Side-chain changes in a minibinder against the ribonuclease P protein component

A leucine on a helix of the target sits between a tyrosine and a run of strand isoleucines, on a surface bordered by lysines and arginines. The target is the ribonuclease P protein component of Dehalococcoides mccartyi, and the binder is a helical minibinder of 71 residues. All structures and binding effects described here are computed, and none is measured.

Target sequence: MKQANRLTKREEYSQVLARGGTYIGPLAIMKTLPNNLELSRVGFIVSKKVGGAVERNRAKRILRESLRTTGLKQGWDIVFIARAKAATVKCAEMERVVKHLLGKAQILSKTDEKTSFKTD

Starting binder: SDEEDLEEMKLLARAAVRDLVTLARKITALIHAGKYGDNPEYRSLVKTFSDTFALLQEVLEEIGEDEAAMQ

Computed backbone of the complex, before any changes:
């Protein structure tokens, strides 16, 4: 299983937002914070600039789907914030953005690094 | 809740301000070292600064709208 547990508590979100490292992409911002656990946890926030409830729910779904097959190193709390255009893209485009951000933070697992190199 | 969402946006804004200050210092150091213009590190930092500034503007607009709605 490459899926991380879900970050669910408001306090956990707040710590990541306040103290986490920041990685900015065209469709999402990623905040990362080490958690001293045996696993990684992922949370999602959608900016009101994305649109109404329908657009925000779509953006959240696209982010969750883009992470379904993405392997993560363990020990990280991660929050993705969807940006304005997130509801208008396909999951494949969001997946590329998310993997790039995770790569910059050195949180991608070895398997996903090999996947990124196969296009050579 | 609305209060918790507002607090999240405020935390993002504070973090963005800290990031902008750090980026400005790094950019200034590169300029003083003659590493500007087409220098890749310089261009990357300037892009990150611009993106972070845009994020701060977006978050501050959202904070302002949320506070007005709460009147």
């Amino acid at each position: 299983m490459k899926q991380a547990n879900r970050l669910t508590k408001r306090e956990e979100y707040s710590q990541v937002l306040a103290r986490g490292g920041t990685y900015i992409g065209p469709l999402a911002i990623m905040k990362t914070l080490p958690n001293n656990l045996e696993l990684s946890r992922v949370g999602f926030i959608v900016s009101k600039k994305v649109g109404g409830a329908v657009e925000r729910n779509r953006a959240k779904r696209i982010l969750r789907e883009s992470l379904r097959t993405t392997g993560l190193k363990q020990g990280w709390d991660i929050v993705f914030i969807a940006r304005a255009k997130a509801a208008t893209v396909k999951c494949a485009e969001m997946e590329r953005v998310v993997k790039h951000l995770l790569g910059k933070a050195q949180i991608l697992s070895k398997t996903d690094e090999k996947t990124s190199f196969k296009t050579d | 809740s609305d209060e918790e969402d507002l607090e999240e946006m405020k935390l993002l804004a504070r973090a963005a301000v800290r990031d902008l200050v750090t980026l400005a210092r790094k950019i200034t150091a590169l300029i003083h070292a003659g590493k500007y213009g087409d220098n890749p590190e310089y261009r990357s930092l300037v892009k990150t600064f611009s993106d972070t500034f845009a994020l701060l503007q977006e978050v501050l607009e959202e904070i302002g709208e949320d506070e007005a709605a709460m009147q």

In the starting model, binder helix 1 pairs E4 with target R10, lays E8, L11 and L12 around target L17, and forms hydrogen bonds through R18 and D19. Helix 2 rests L55 on target I24 and I29, while its E58, E61, E62 and E65 meet target R83, K49 and the backbone of K48. Each design changes the current lead, meaning the best binder so far, and is compared with it.

The design E8F+D51Y+T52K+L55Y greatly weakens predicted affinity for the target. Binder E8 originally lies against target L17 and I45, while D51 and T52 graze target I24 beside L55. The variant cannot be placed reliably, so its contacts are unknown. Three bulky replacements around one isoleucine may crowd helix 2, but no single change can be blamed.

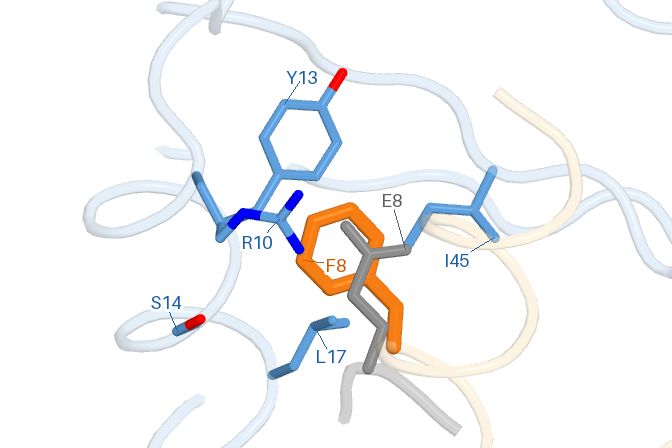
E8F beside target R10, Y13, L17 and I45, with the old side chain in gray, the new one in orange and target residues in blue. The close-ups each come from a single predicted structure, whose polar contacts are dashed; the text goes by what most predictions agree on, which may be fewer bonds.

For E62D, the computed result is a loss of binding relative to the current lead. Binder E62 accepts a hydrogen bond from the backbone of target K48. Aspartate keeps the charge but is one methylene shorter and may not reach that backbone, although the model offers no dependable arrangement to confirm this.

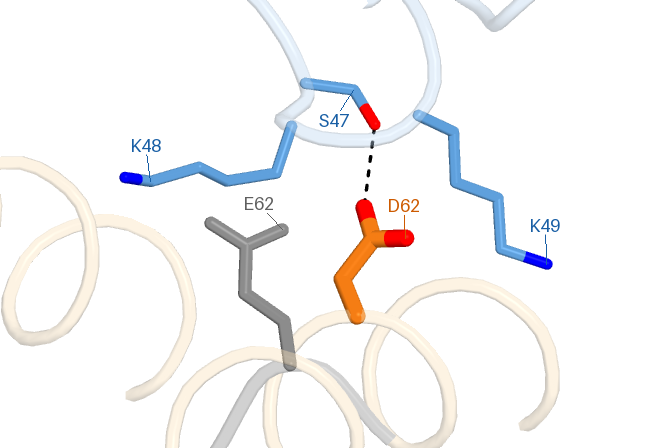
E62D beside target S47, K48 and K49.

Introducing E4D+E62N lowers predicted affinity. Both changes shorten a binder glutamate, one that forms a salt bridge with target R10 and one that bonds to the target K48 backbone. With the variant's position uncertain, lost reach and charge at binder position 62 are a plausible cause, but cannot be separated here from E4D.

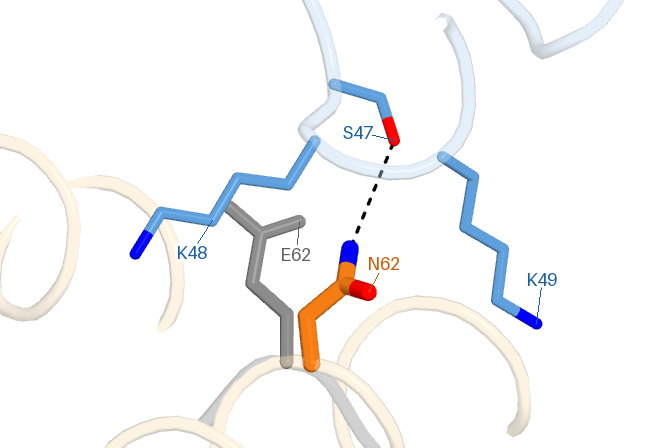
E62N with target S47, K48 and K49.

When modeled, E58W+E62Q appears to impair binding. Tryptophan cannot reproduce the salt bridge from binder E58 to target R83, and glutamine keeps the length of E62 without its charge. No trustworthy complex emerges, though removing two acids that face a basic surface would be expected to cost attraction.

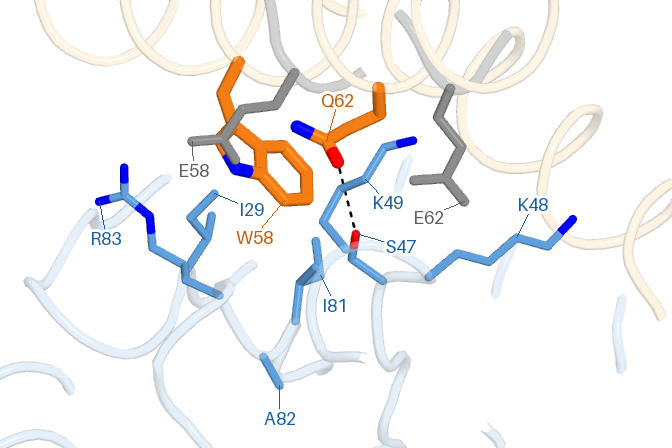
E58W+E62Q near target I29, K48, K49 and R83.

The pair E8N+L12Y weakens predicted affinity. In the current lead, both binder residues touch target L17, and L12 also lies against target K31 and I81. Asparagine offers less nonpolar surface than the stem of glutamate, and tyrosine may be too large for the leucine's place. Both are inferences, since the variant has no well-defined placement.

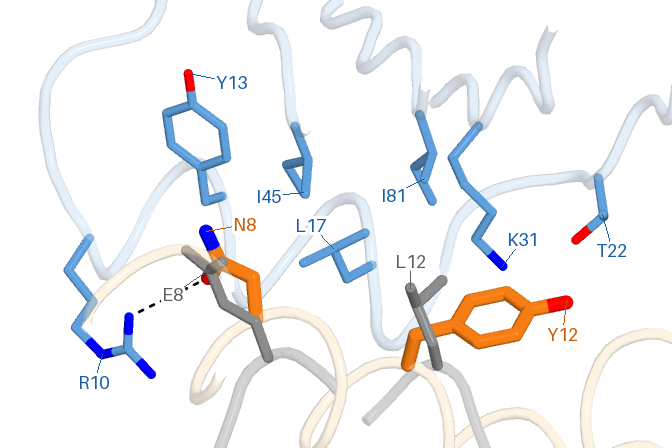
E8N+L12Y among target L17, K31, I45 and I81.

For E8F alone, the computed result is a large gain in binding. The ring keeps the glutamate's contacts with target L17 and I45 and extends to target R10 and Y13, while binder L12 loses touch with L17. A largely nonpolar patch probably suits phenyl better than carboxylate, which is costly to take out of water. The earlier loss with E8F therefore points to the accompanying helix 2 changes. E8F is carried forward.

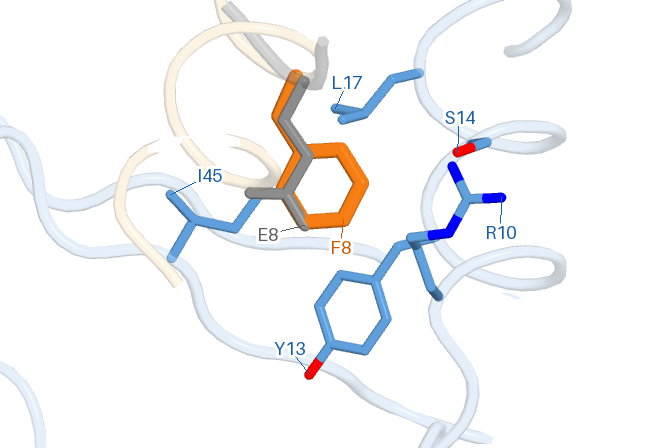
E8F among target R10, Y13, S14, L17 and I45.

Introducing D2L+D19G+D51P+E61W sharply lowers predicted affinity. Binder D2 and E61 give up the charges that pair with target K48 and K49, D19 loses the side chain that bonds to target T22, and proline replaces a residue resting on target I24. Glycine and proline also tend to destabilize helices. The model cannot settle on a bound position, and any of these effects could contribute.

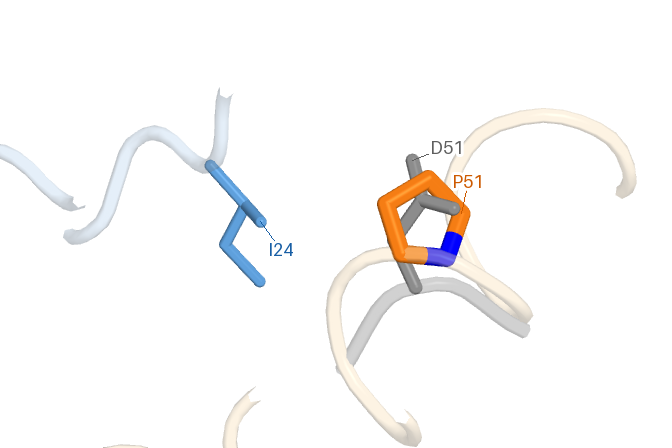
D51P near target I24, with the variant superimposed on the earlier design's pose.

The modeled combination D2F+E4M+F8I+D51H appears to impair binding. The binder's N terminus gains contacts: F2 lies against target K9, R10 and Y13, M4 meets target I45 and S47, and their backbones bond to target F44 and V46, respectively. However, binder I8 does not reach target Y13, H51 only brushes target I24, L12 leaves target K31, and the D2 salt bridge to target K48 disappears. The new contacts at the end of the chain apparently do not repay these losses.

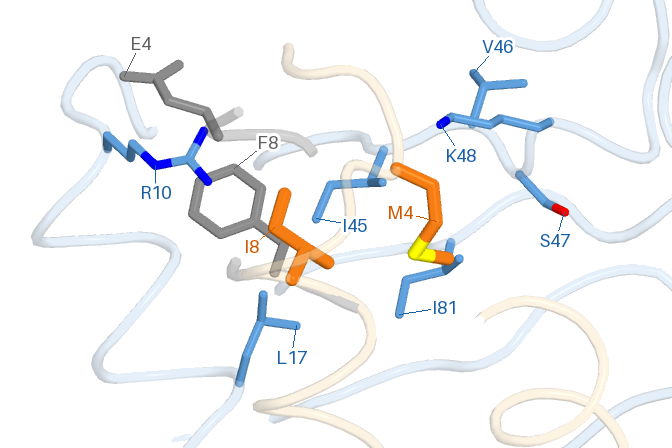
F8I+E4M near target R10, L17, I45, V46 and S47.

E65I leaves predicted affinity about as it is. The salt bridge to target K49 is lost and isoleucine finds no lasting partner, while binder L12 gains packing against target L17 and I81. This bridge may be dispensable because binder E61 also pairs with K49. The current lead keeps E65.

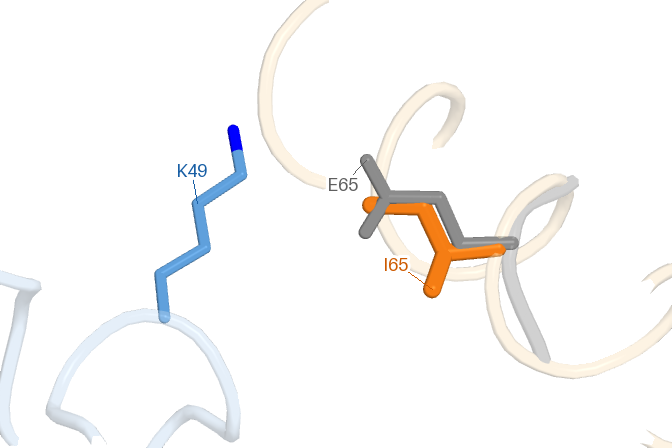
E65I beside target K49.

For D5H+D66M, the computed result is a gain in binding, and both changes enter the current lead. Binder H5 packs against target K48, which D5 hardly reaches. Binder M66 keeps the packing of D66 on that lysine but gives up its salt bridge. Covering the lysine's hydrocarbon stem may be worth more than an exposed charge pair, though neither change is tested alone.

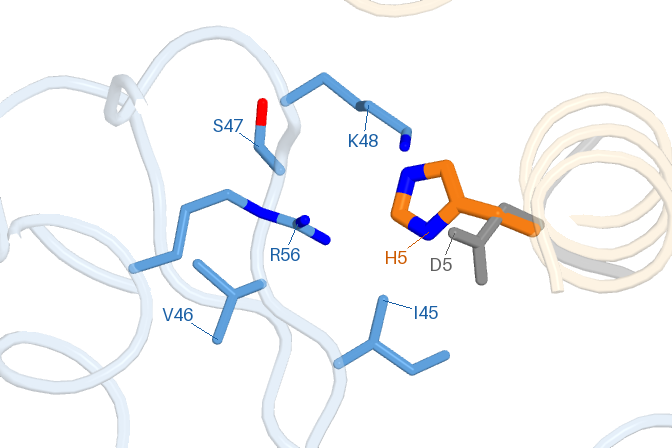
D5H near target I45, V46, S47 and K48.

Introducing F8R+L11I keeps predicted affinity roughly level, and the pair is not adopted. Binder R8 retains packing on target Y13, L17 and I45 but not R10, while I11 adds target A18 to the leucine's contacts with S14 and L17. Arginine's long stem and flat guanidinium may stand in for much of the ring, or the two changes may offset each other.

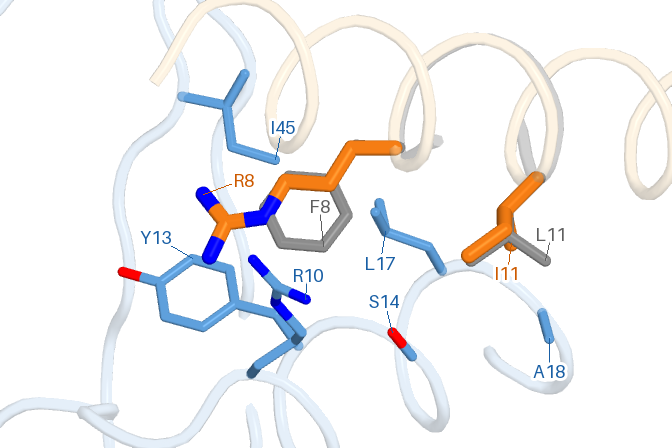
F8R+L11I among target Y13, S14, L17, A18 and I45.

As modeled, F8R+L55A appears to leave binding essentially unaffected. Binder R8 again lies on target Y13, L17 and I45, and A55 keeps target I24 but loses I29. New packing elsewhere may compensate, with binder L12 on target I81, binder T52 on target I24 and binder E62 on target K49. The current lead stands.

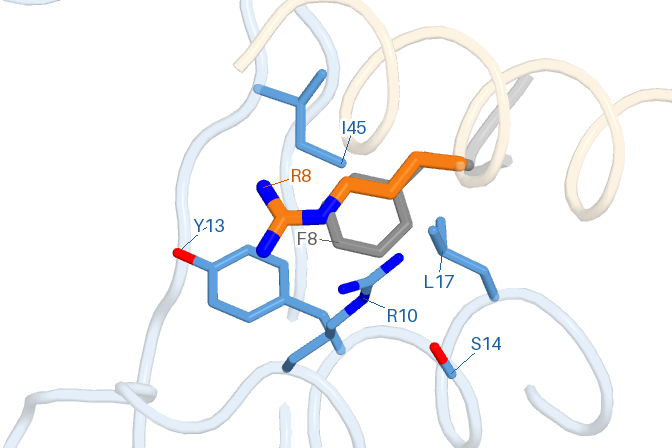
F8R with target R10, Y13, L17 and I45.

L55A by itself leaves predicted affinity about the same and is not retained. Alanine again touches only target I24, while binder L12 picks up target I29 and I81, and binder E61 loses its packing on target K49. The leucine's bulk seems unnecessary, perhaps because helix 1 can cover the vacated surface.

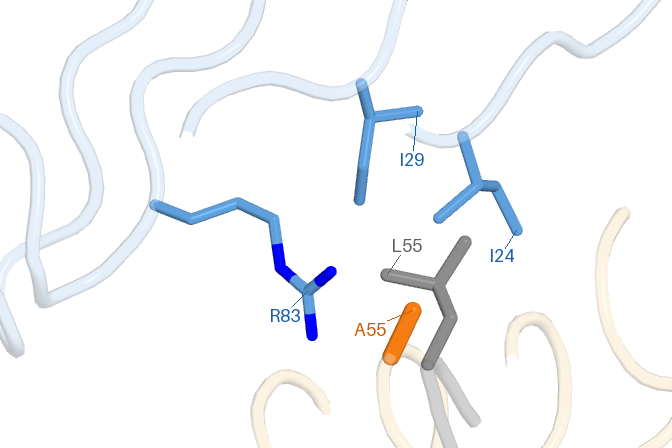
L55A near target I24, I29 and R83.

For E3Y+E4D, computed binding is on a par with the current lead, which stays in place. Binder position 3 only skims target R10 with either side chain. Binder D4 keeps the packing on that arginine and adds a salt bridge, which may bring little because water competes for exposed charges. This tolerance suggests that E62N is the likelier cause of the loss with E4D+E62N.

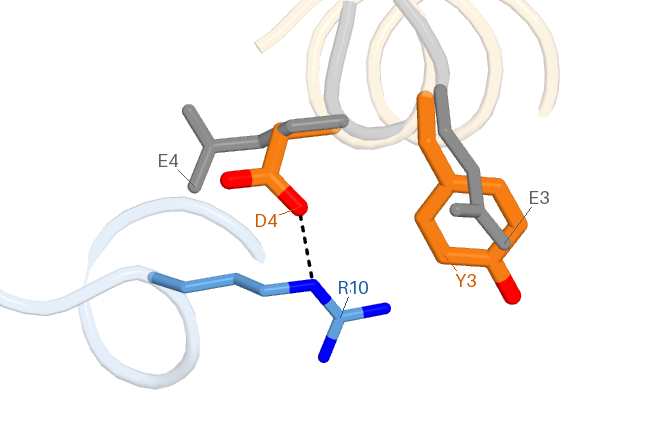
E3Y+E4D beside target R10.

Introducing E4Q+H5I+L55M+E62Q greatly lowers predicted affinity. Binder Q62 still bonds to target S47, but loses the K48 backbone bond and packs on K49 instead. Binder positions 5 and 66 also lose their packing on target K48, and Q4 scarcely reaches target R10, whereas M55 preserves the leucine's contacts. The release of K48 from several sides is the likeliest explanation, although the four changes are not separated.

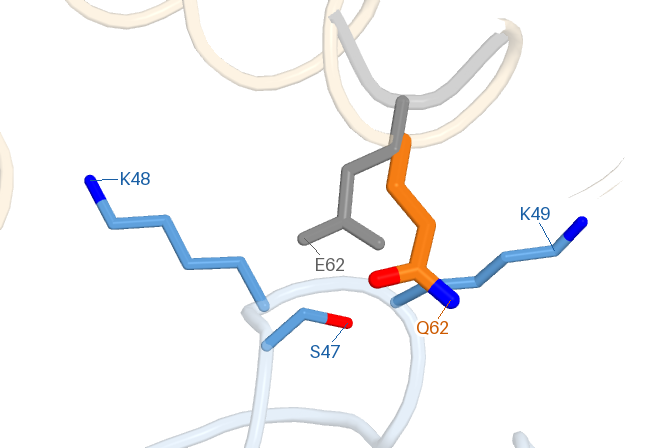
E62Q beside target S47, K48 and K49.

The next model carries F8R+L11I+A16L+L55A, which appears to enhance binding, and all four changes join the current lead. Binder R8, I11 and A55 make the same contacts as in their earlier designs, and L12 gains target I81. Binder L16 just grazes target T22 and I24, where alanine has no stable contact. A16L is the only untried change, but the other three have not been combined without it, so the gain belongs to the set. The contacts do not clearly account for it.

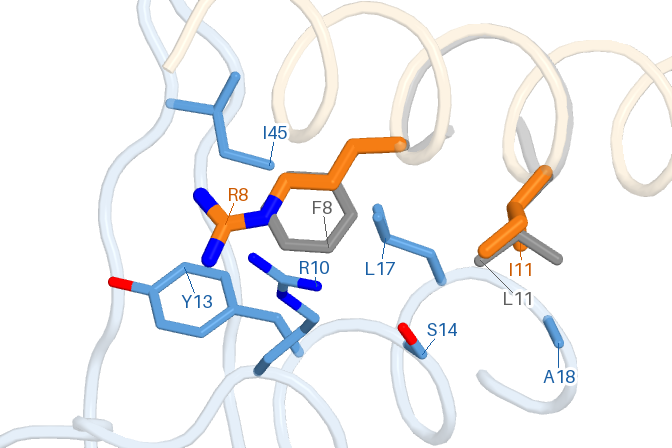
F8R+L11I with target Y13, S14, L17, A18 and I45.

R18E leaves predicted affinity much as it is and is not kept. Binder R18 donates a hydrogen bond to the backbone of target A18, which glutamate cannot do, and E18 makes no persistent contact. That bond may be worth little, or added negative charge near a basic target may offset its loss.

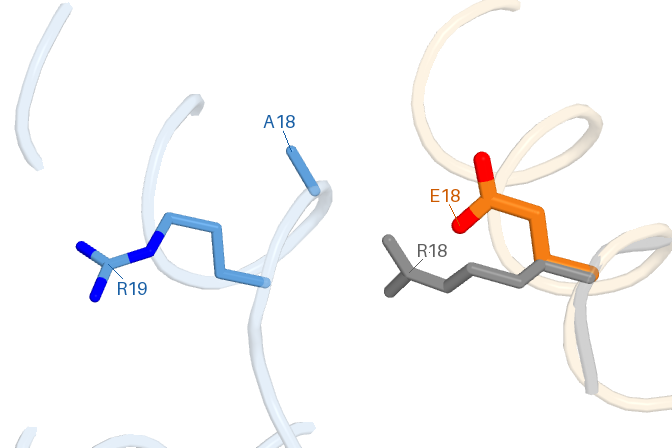
R18E near target A18 and R19.

For L12V+A15L, the computed result is a loss of binding. Binder V12 keeps target I81 but no longer reaches K31, and L15, like alanine, only brushes target L17, A18 and K31. Binder I11 also leaves target S14, and binder R18 and D19 lose their hydrogen bonds. Moving bulk from one turn to the next may shift helix 1, though neither change is isolated.

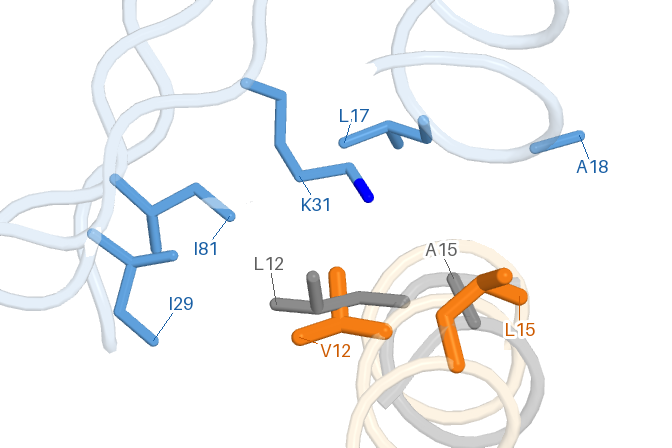
L12V+A15L among target L17, A18, K31 and I81.

The best design overall carries D5H+E8R+L11I+A16L+L55A+D66M relative to the starting binder. It is predicted to bind far better than the start, and its interface is modeled with confidence.

Final binder: SDEEHLERMKILARALVRDLVTLARKITALIHAGKYGDNPEYRSLVKTFSDTFAALQEVLEEIGEMEAAMQ

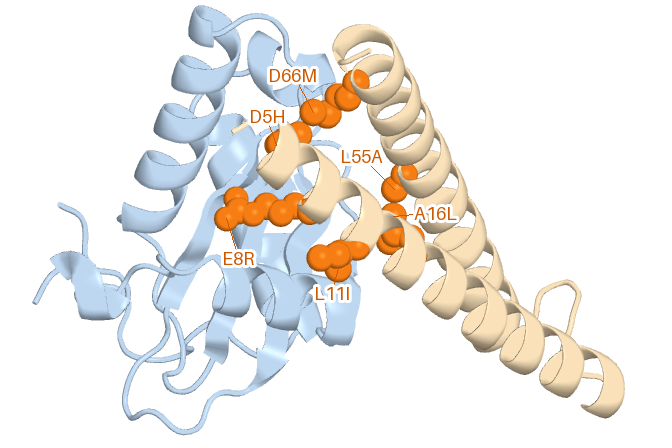
The final complex, with the target in pale blue, the binder in pale orange and side chains that differ from the start as orange spheres.

The predictions favor a large side chain at binder position 8 that spans target Y13, L17 and I45. Phenylalanine in place of glutamate gives the only gain traced to a single change, and arginine serves in the combinations tried. Beside it, the favored designs have leucine or isoleucine at position 11, against target S14 and L17, and leucine at position 12, against target K31 and I81.

Around target K48, the predictions favor glutamate at binder position 62, bonded to the target backbone and S47, together with histidine at 5 and methionine at 66 to pack against the lysine. The best design also keeps binder D2, E58 and E61 opposite target K48, R83 and K49, and D19 opposite target T22, although none is tested alone. Binder positions 3, 4, 18, 55 and 65 tolerate at least some replacements. The models disfavor shortening E62, and every design that neutralizes it also fares worse. They likewise disfavor combinations that replace L12, crowd target I24 with bulky residues, or strip several acids while putting glycine and proline into the helices.